User: What chemical problem does this site pose? The target is the biotin carboxyl carrier protein of acetyl-CoA carboxylase from an Erysipelotrichia bacterium.

Target: MKIYKIKVNGKYYEVEVSAVDEVVAEIKAETKKVENVVSQGDNVILAPIAGKVLEVKVNVGDMVKKGQTVAIIEAMKLENEIQSAFAGQVSAINIKKGDDVKNKDELIVLK

Starting antibody Fv: VH: EVQLQQSGAELVRPGALVKLSCKASGFSITRYGFHWVKQRPEQGLEWIGWIVPDTGNTIYDPRFRGKASITADTSSNTAYLQLSSLTSEDAAVYYCATGRLARARTMEYWGQGTTLTVSA VL: DIQMTQSPSSLFASLGGKVTITCKASQDVQIFFAWFQHKPGKGPRLLIHYTDDLQPGIPSRFSGSGSGRDYSFSISNLEPEDIATYYCLQFYSGGTFGGGTKLEIK

Modelled complex:
């Protein structure tokens, strides 16, 4: 399977070559992010306790349900499941495995 | 120790472009967020925008869109503010500020400020 | 965008006294609120973040409180070193500083 991406004078085409059929290609415009608009009312998942991040269970772009565990933090030798108080799509992850976090640290941002 | 050293005072002509720098020491900027703040006496402090150097992502206040461009160079441990099409309205003291990524929005540490003068 | 109204714009107070500065946001900004001290020739200094958390090294005579749209900042047992301009900041959405409060002590 061969996939060719063709850009023609500011217009983008994605050509899927199946060897025979496809003459017309549709290209999804790939827009490079230059700047983000100021976000209004982001839902921020805060650390309820200081500890060490053992696991981040979500990726940017994932849909999260209210009550879903999104991270695990070790505090006082116990694993604490960090559950989301919100439903939404993950827009940012400020932590990774091995990080030390403090109470009220902004762990994950949902839109 | 987290320290931010800003570039020296600038005197520029209207319509010109200037690039201000903010060099970090005592930490790597890859785990921090960086802010730029404008101060004019009558206007107080105005937040310009923010960059996450590790990803290059930026957020600007709408009033500075098209005026300001925020960049960072992780190899030189430096954040930058570029201001274009300068007018007398841009004459101000400019501060950089930073914080750990999980607290970047609180602006925990500040530079000393850079004075920008715009004169014909 | 979020508007901030900081009151008062200036204050005179006595040594050893107490002052209170207020800020009102145009919308709910939850705990994402901070207070800064600014003296001429220096960068601003973070005093309180997340509404009521004192930054390390800041004396306990500084305090903050509030929720929703209404936030307060107080300095008790005023000392000469407290002469400065004070700013509030919401950082729930982007950032918006209040207009500032200039504190004079006599």

Expert: A binder must satisfy closely interleaved charges: acidic Asp99, Asp105 and Glu106 among basic Lys96, Lys102 and Lys104, with nonpolar Val44 and Leu46 alongside. All structures and outcomes here are computed, and none is measured. Binder residues are marked HC (heavy chain) or LC (light chain), numbered sequentially along each; unmarked residues are the target's.

User: HC Asn57 has no steady contact, HC Ala102 rests on Asp105 and pairs backbones with Glu106, and LC Ser93 hydrogen-bonds to Ser39 and Gln40. Is HC N57Q + HC A102T + LC S93N better or worse?

Expert: Predicted worse. No reliable pose emerges, and the three substitutions cannot be separated.

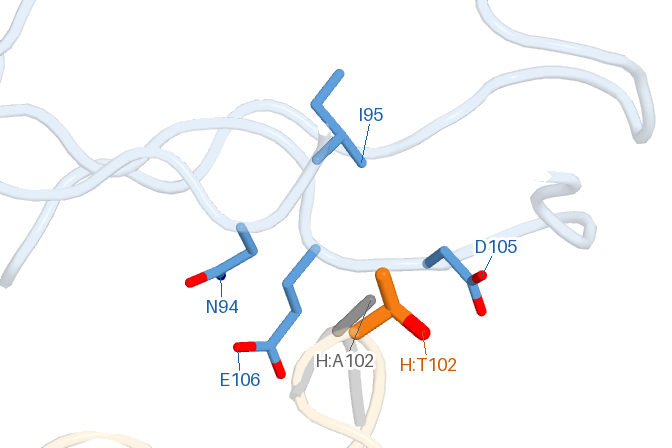
HC A102T overlaid on the earlier pose near Asp105 and Glu106, with the old side chain gray, the new orange and target residues blue. Each close-up shows one of several predicted models, with close polar atoms joined by dashes; the description keeps to bonds found in a majority of the models.

User: HC Leu101 touches Asn94, LC Tyr50 and LC Asp53 hold Lys104, and LC Phe91 grazes Glu106. Should HC L101V + LC Y50V + LC D53S + LC F91G be avoided?

Expert: Yes, predicted binding drops, with no dependable pose. All four side chains shrink, plausibly sacrificing both packing and a salt bridge.

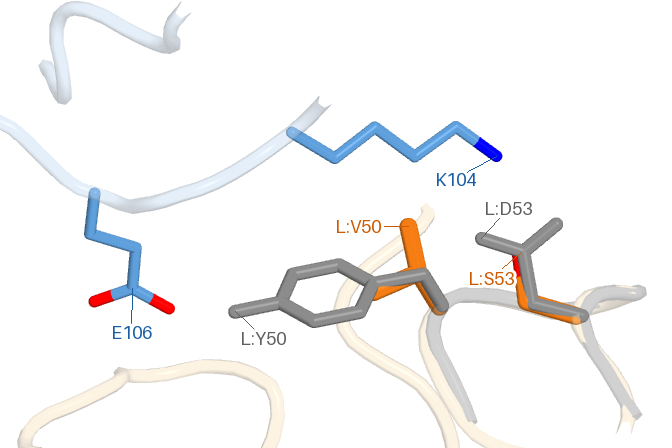
LC Y50V + LC D53S overlaid on the earlier pose beside Lys104 and Glu106.

User: Does HC N57R + LC Q55A + LC F91W + LC Y92R make the binder less effective? The first two positions lack steady contacts; LC Phe91 grazes Glu106 and LC Tyr92 lies against Gly41.

Expert: No, it is predicted more effective and becomes the best design so far. The pose shifts, giving up HC contacts with Asn36 and Val38. LC Trp91 hydrogen-bonds to Glu106 and LC Arg92 to the Gly41 backbone. These new donors may help, though neither is isolated.

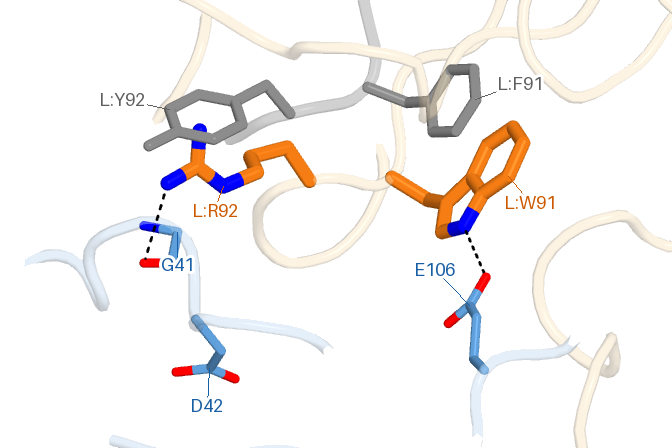
LC Y92R + LC F91W with Gly41, Asp42 and Glu106.

User: In CDR-H1, HC Arg31 forms a salt bridge with Asp99, bonds to the Asn94 backbone and lies against Lys96. Is HC R31K better, worse or a tie?

Expert: Worse, as modelled. Lysine keeps the charge but no steady contact, suggesting that arginine's broad guanidinium is needed to span these partners.

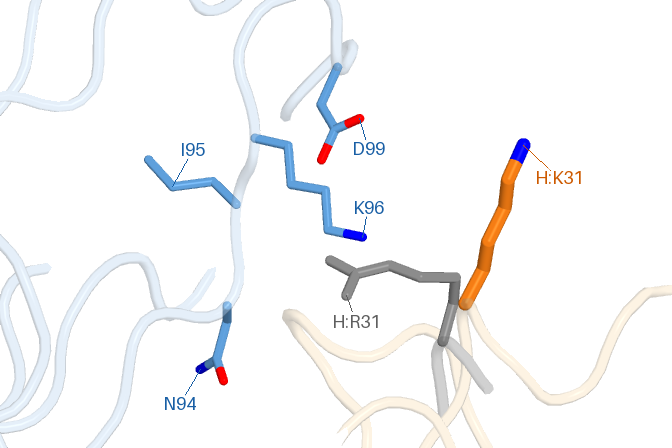
HC R31K with Asn94, Lys96 and Asp99.

User: What's the verdict on HC I59T + HC A102V + LC Y50Q + LC D53T? HC Ile59 is out of steady contact, HC Ala102 meets Asp105 and Glu106, LC Tyr50 bonds to Glu106, and LC Asp53 pairs with Lys104.

Expert: Favorable: predicted binding strengthens, and all four carry forward. HC Val102 adds packing on Asn94, while LC Gln50 bonds to the Lys104 backbone. These gains may offset the lost salt bridge.

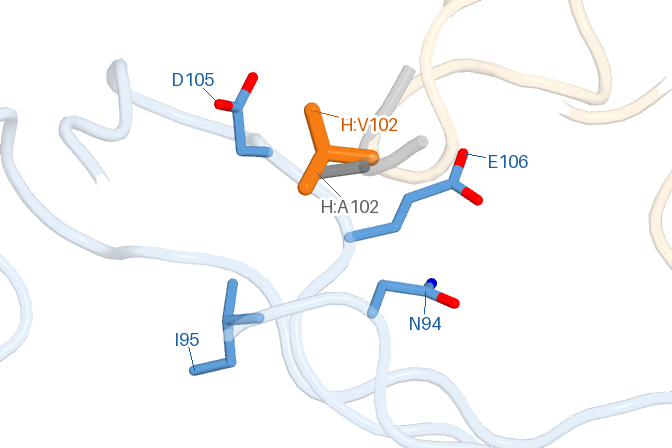
HC A102V with Asn94, Asp105 and Glu106.

User: HC Arg57 bonds to the Ser91 backbone, HC Leu101 touches Asn94, HC Arg103 pairs with Asp105, and LC Phe32 covers Val44. Tell me how HC R57K + HC L101V + HC R103K + LC F32Y compares.

Expert: Far worse by prediction, with no credible pose. Each substitution looks conservative, but together they alter four contacts, so shape probably matters beyond chemical class.

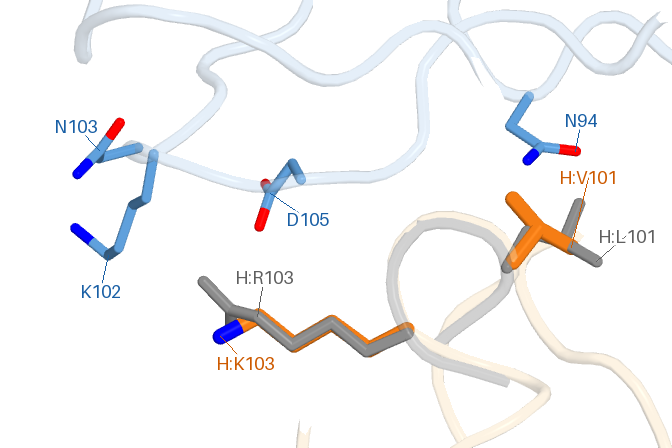
HC R103K + HC L101V with Asn94, Lys102 and Asp105.

User: HC Val102, in CDR-H3, sits against Asn94 and Asp105 and pairs backbones with Glu106. Should HC V102H be avoided?

Expert: Yes, computed binding falls. Histidine keeps the backbone bond, reaches Ile95 and Val101, and hydrogen-bonds to Asp105. Those contacts don't explain the loss; accommodating a bulky polar ring may be costly.

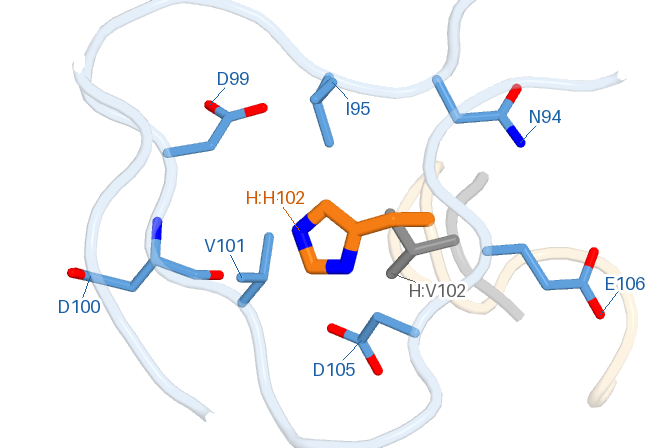
HC V102H with Ile95, Val101, Asp105 and Glu106.

User: LC Gly95, in CDR-L3, has no steady target contact. Does LC G95S weaken the binder?

Expert: No, predicted binding improves, so it stays. Serine makes no steady contact either, while contacts elsewhere rearrange. It may restrain the loop, but the contacts give no clear explanation.

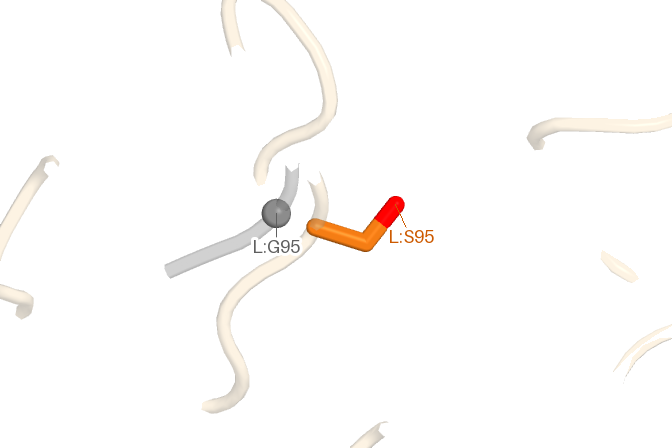
LC G95S, with no target residue close enough to draw.

User: HC Arg57 bonds to Ser91, LC Gln50 holds Lys104, and LC Asp52 brushes that lysine. How would you tag HC R57H + LC Q50E + LC D52L?

Expert: Far worse in the prediction, without a trustworthy pose. Glutamate might suit Lys104 yet repel Glu106, though the other substitutions could equally be responsible.

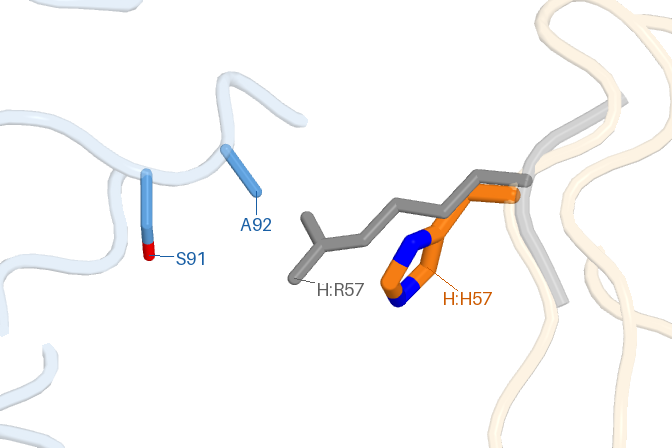
HC R57H overlaid on the earlier pose near Ser91 and Ala92.

User: HC Arg100 bonds to the Asp100 backbone, HC Val102 touches Asn94 and Asp105, and LC Gln50 holds Lys104. What's the verdict on HC R100K + HC V102A + LC Q50Y?

Expert: Favorable, with stronger predicted binding, making this the best design so far. HC Lys100 has no steady contact, and HC Ala102 keeps the backbone bond. The restored LC Tyr50 lies against Lys104 and bonds to Glu106, while LC Asp52 and LC Thr53 also engage Lys104. That CDR-L2 network plausibly contributes.

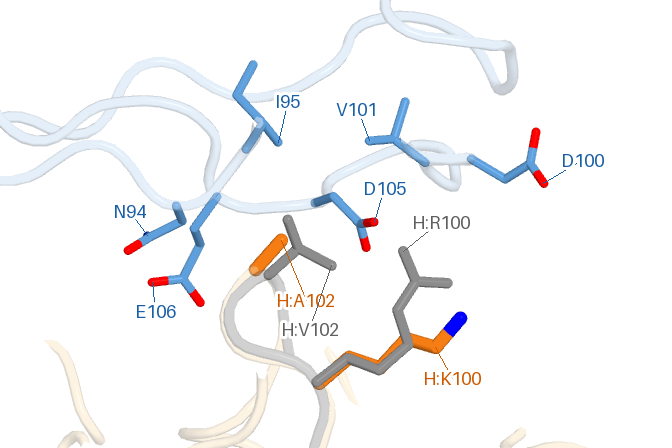
HC V102A + HC R100K with Asp100, Asp105 and Glu106.

User: LC Arg92 lies against Gly41 and bonds to the Asp42 backbone. Does LC R92N leave binding better or worse?

Expert: Worse, as computed. Asparagine only skims this loop, probably lacking the reach to keep the packing and hydrogen bond.

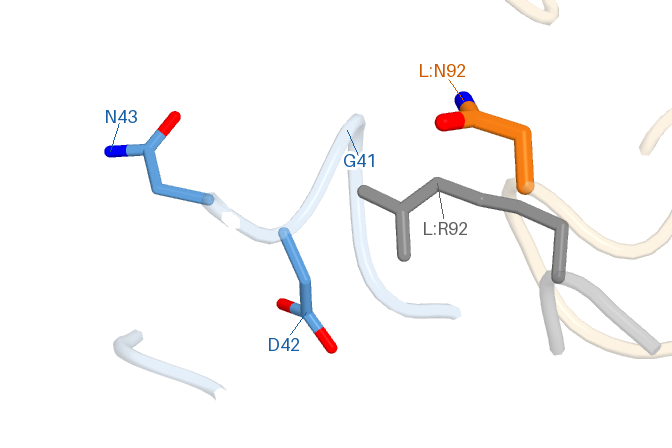
LC R92N with Gly41, Asp42 and Asn43.

User: HC Leu101 touches Asn94, HC Arg103 meets Lys102 and pairs with Asp105, and LC Trp91 bonds to Glu106. Should HC L101T + HC R103V + LC W91N be avoided?

Expert: Yes, predicted binding drops sharply and the pose becomes uncertain. Valine cannot form the salt bridge, and the other two shrink, so several losses probably compound.

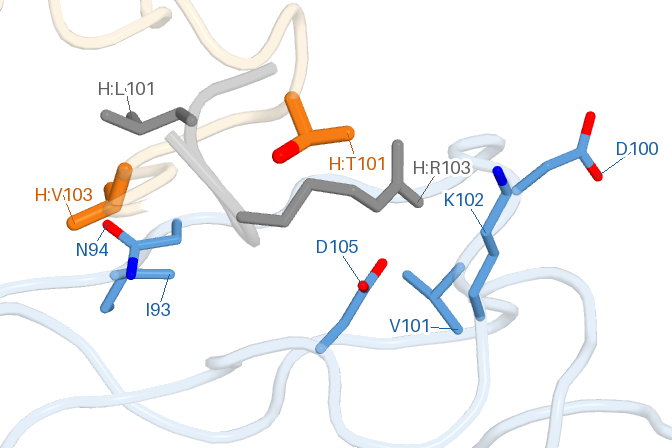
HC R103V + HC L101T overlaid on the earlier pose near Asn94, Lys102 and Asp105.

User: Is HC L101E + HC A102Y + HC R103N + LC R92Y less effective? The HC trio contacts Asn94, Asp105 and Glu106, and LC Arg92 holds Gly41 and Asp42.

Expert: Yes, far less by prediction, with no convincing pose. Removing two positive charges and adding a negative one near acidic residues may hurt, as may tyrosine's bulk at HC position 102.

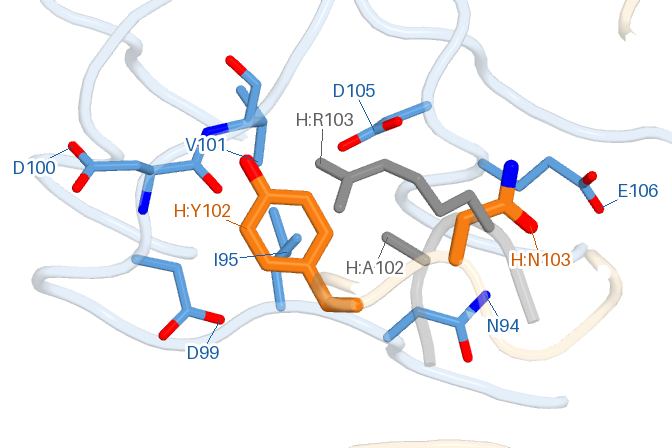
HC R103N + HC A102Y overlaid on the earlier pose near Asp105 and Glu106.

User: LC Phe32, in CDR-L1, covers Val44, Leu46 and Glu106. Better, worse or a tie for LC F32V?

Expert: Far worse, as modelled: this substitution alone leaves no reliable pose. Valine is nonpolar too, but probably too small to cover the patch.

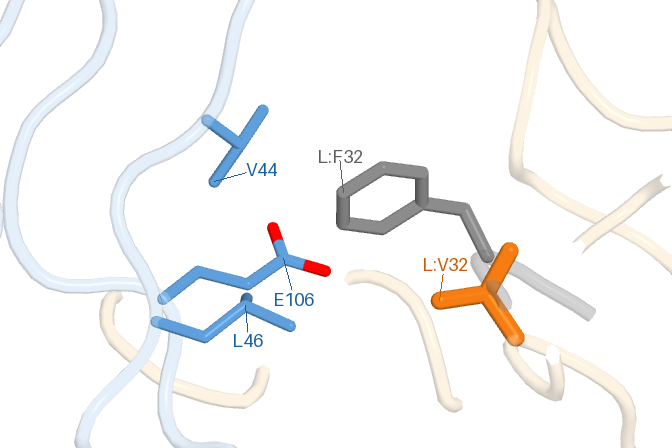
LC F32V with Val44, Leu46 and Glu106.

User: LC Tyr50 holds Lys104 and Glu106, LC Asp52 pairs with Lys104, LC Pro56 grazes Lys102, and LC Ser93 brushes Gln40. What's the verdict on LC Y50N + LC D52G + LC P56Y + LC S93T?

Expert: Unfavorable: weaker predicted binding. LC Asn50 bonds to the Lys104 backbone but misses Glu106, and the salt bridge disappears. Those losses are plausible causes, as the other two substitutions add no contact.

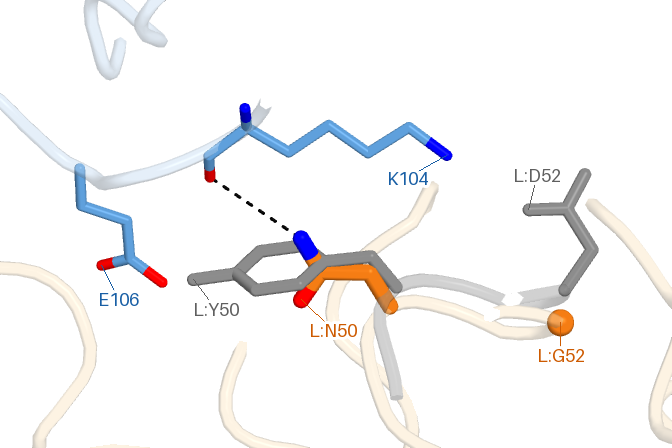
LC Y50N + LC D52G with Lys104 and Glu106.

User: HC Leu101 touches Asn94, LC Phe32 covers Val44 and Leu46, LC Tyr50 holds Lys104 and Glu106, and LC Arg92 grips Gly41 and Asp42. Is HC L101P + LC F32A + LC Y50L + LC R92G better or worse?

Expert: Predicted far worse, with no dependable pose. Shrinking LC Phe32 or LC Arg92 already hurts alone, so both probably contribute.

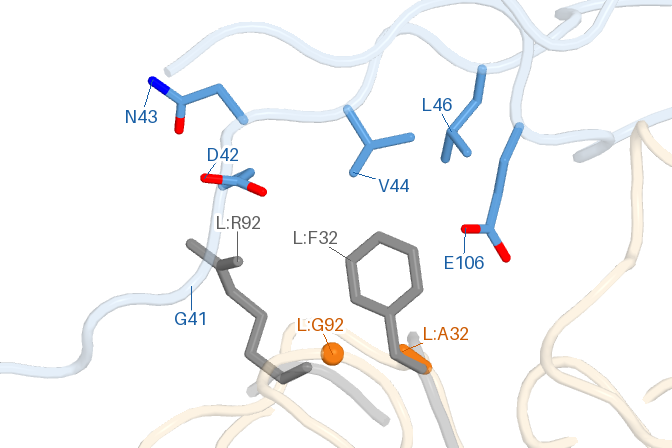
LC R92G + LC F32A overlaid on the earlier pose near Gly41, Val44 and Leu46.

User: Which design is best overall, and what does this target want?

Expert: The mutant that introduces HC R100K is best, with a confident modelled interface and far better predicted binding than the start. Altogether it carries HC N57R + HC I59T + HC R100K + LC D53T + LC Q55A + LC F91W + LC Y92R + LC G95S.

Final design: VH: EVQLQQSGAELVRPGALVKLSCKASGFSITRYGFHWVKQRPEQGLEWIGWIVPDTGRTTYDPRFRGKASITADTSSNTAYLQLSSLTSEDAAVYYCATGKLARARTMEYWGQGTTLTVSA VL: DIQMTQSPSSLFASLGGKVTITCKASQDVQIFFAWFQHKPGKGPRLLIHYTDTLAPGIPSRFSGSGSGRDYSFSISNLEPEDIATYYCLQWRSGSTFGGGTKLEIK

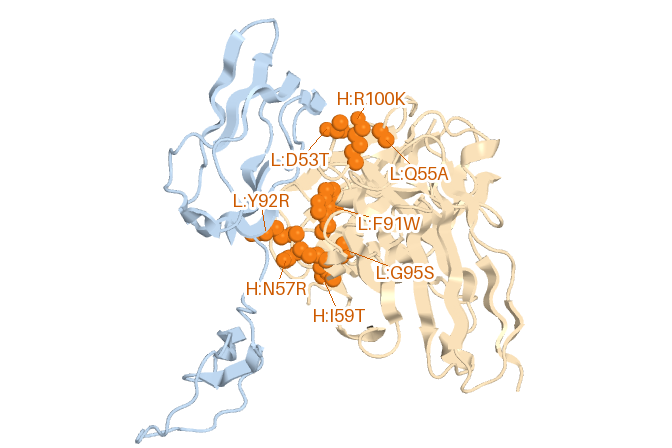
The final complex, with the target pale blue, the binder pale orange and side chains that differ from the start as orange spheres.

Judging from single substitutions, the predictions favor a large nonpolar ring at LC Phe32 over Val44 and Leu46, arginine at HC position 31 for Asp99 and at LC position 92 for the Gly41 loop, and serine over glycine at LC position 95. HC position 102 appears to prefer a small residue, its backbone paired with Glu106.

With evidence only from combined substitutions, they also favor HC Leu101 against Asn94, HC Arg103 opposite Asp105, LC Tyr50 and LC Trp91 donating hydrogen bonds to Glu106, and acidic LC Asp52 with polar LC Thr53 around Lys104. They argue against shortening the contact side chains, crowding HC position 102, or assuming that lysine can replace an arginine with several partners.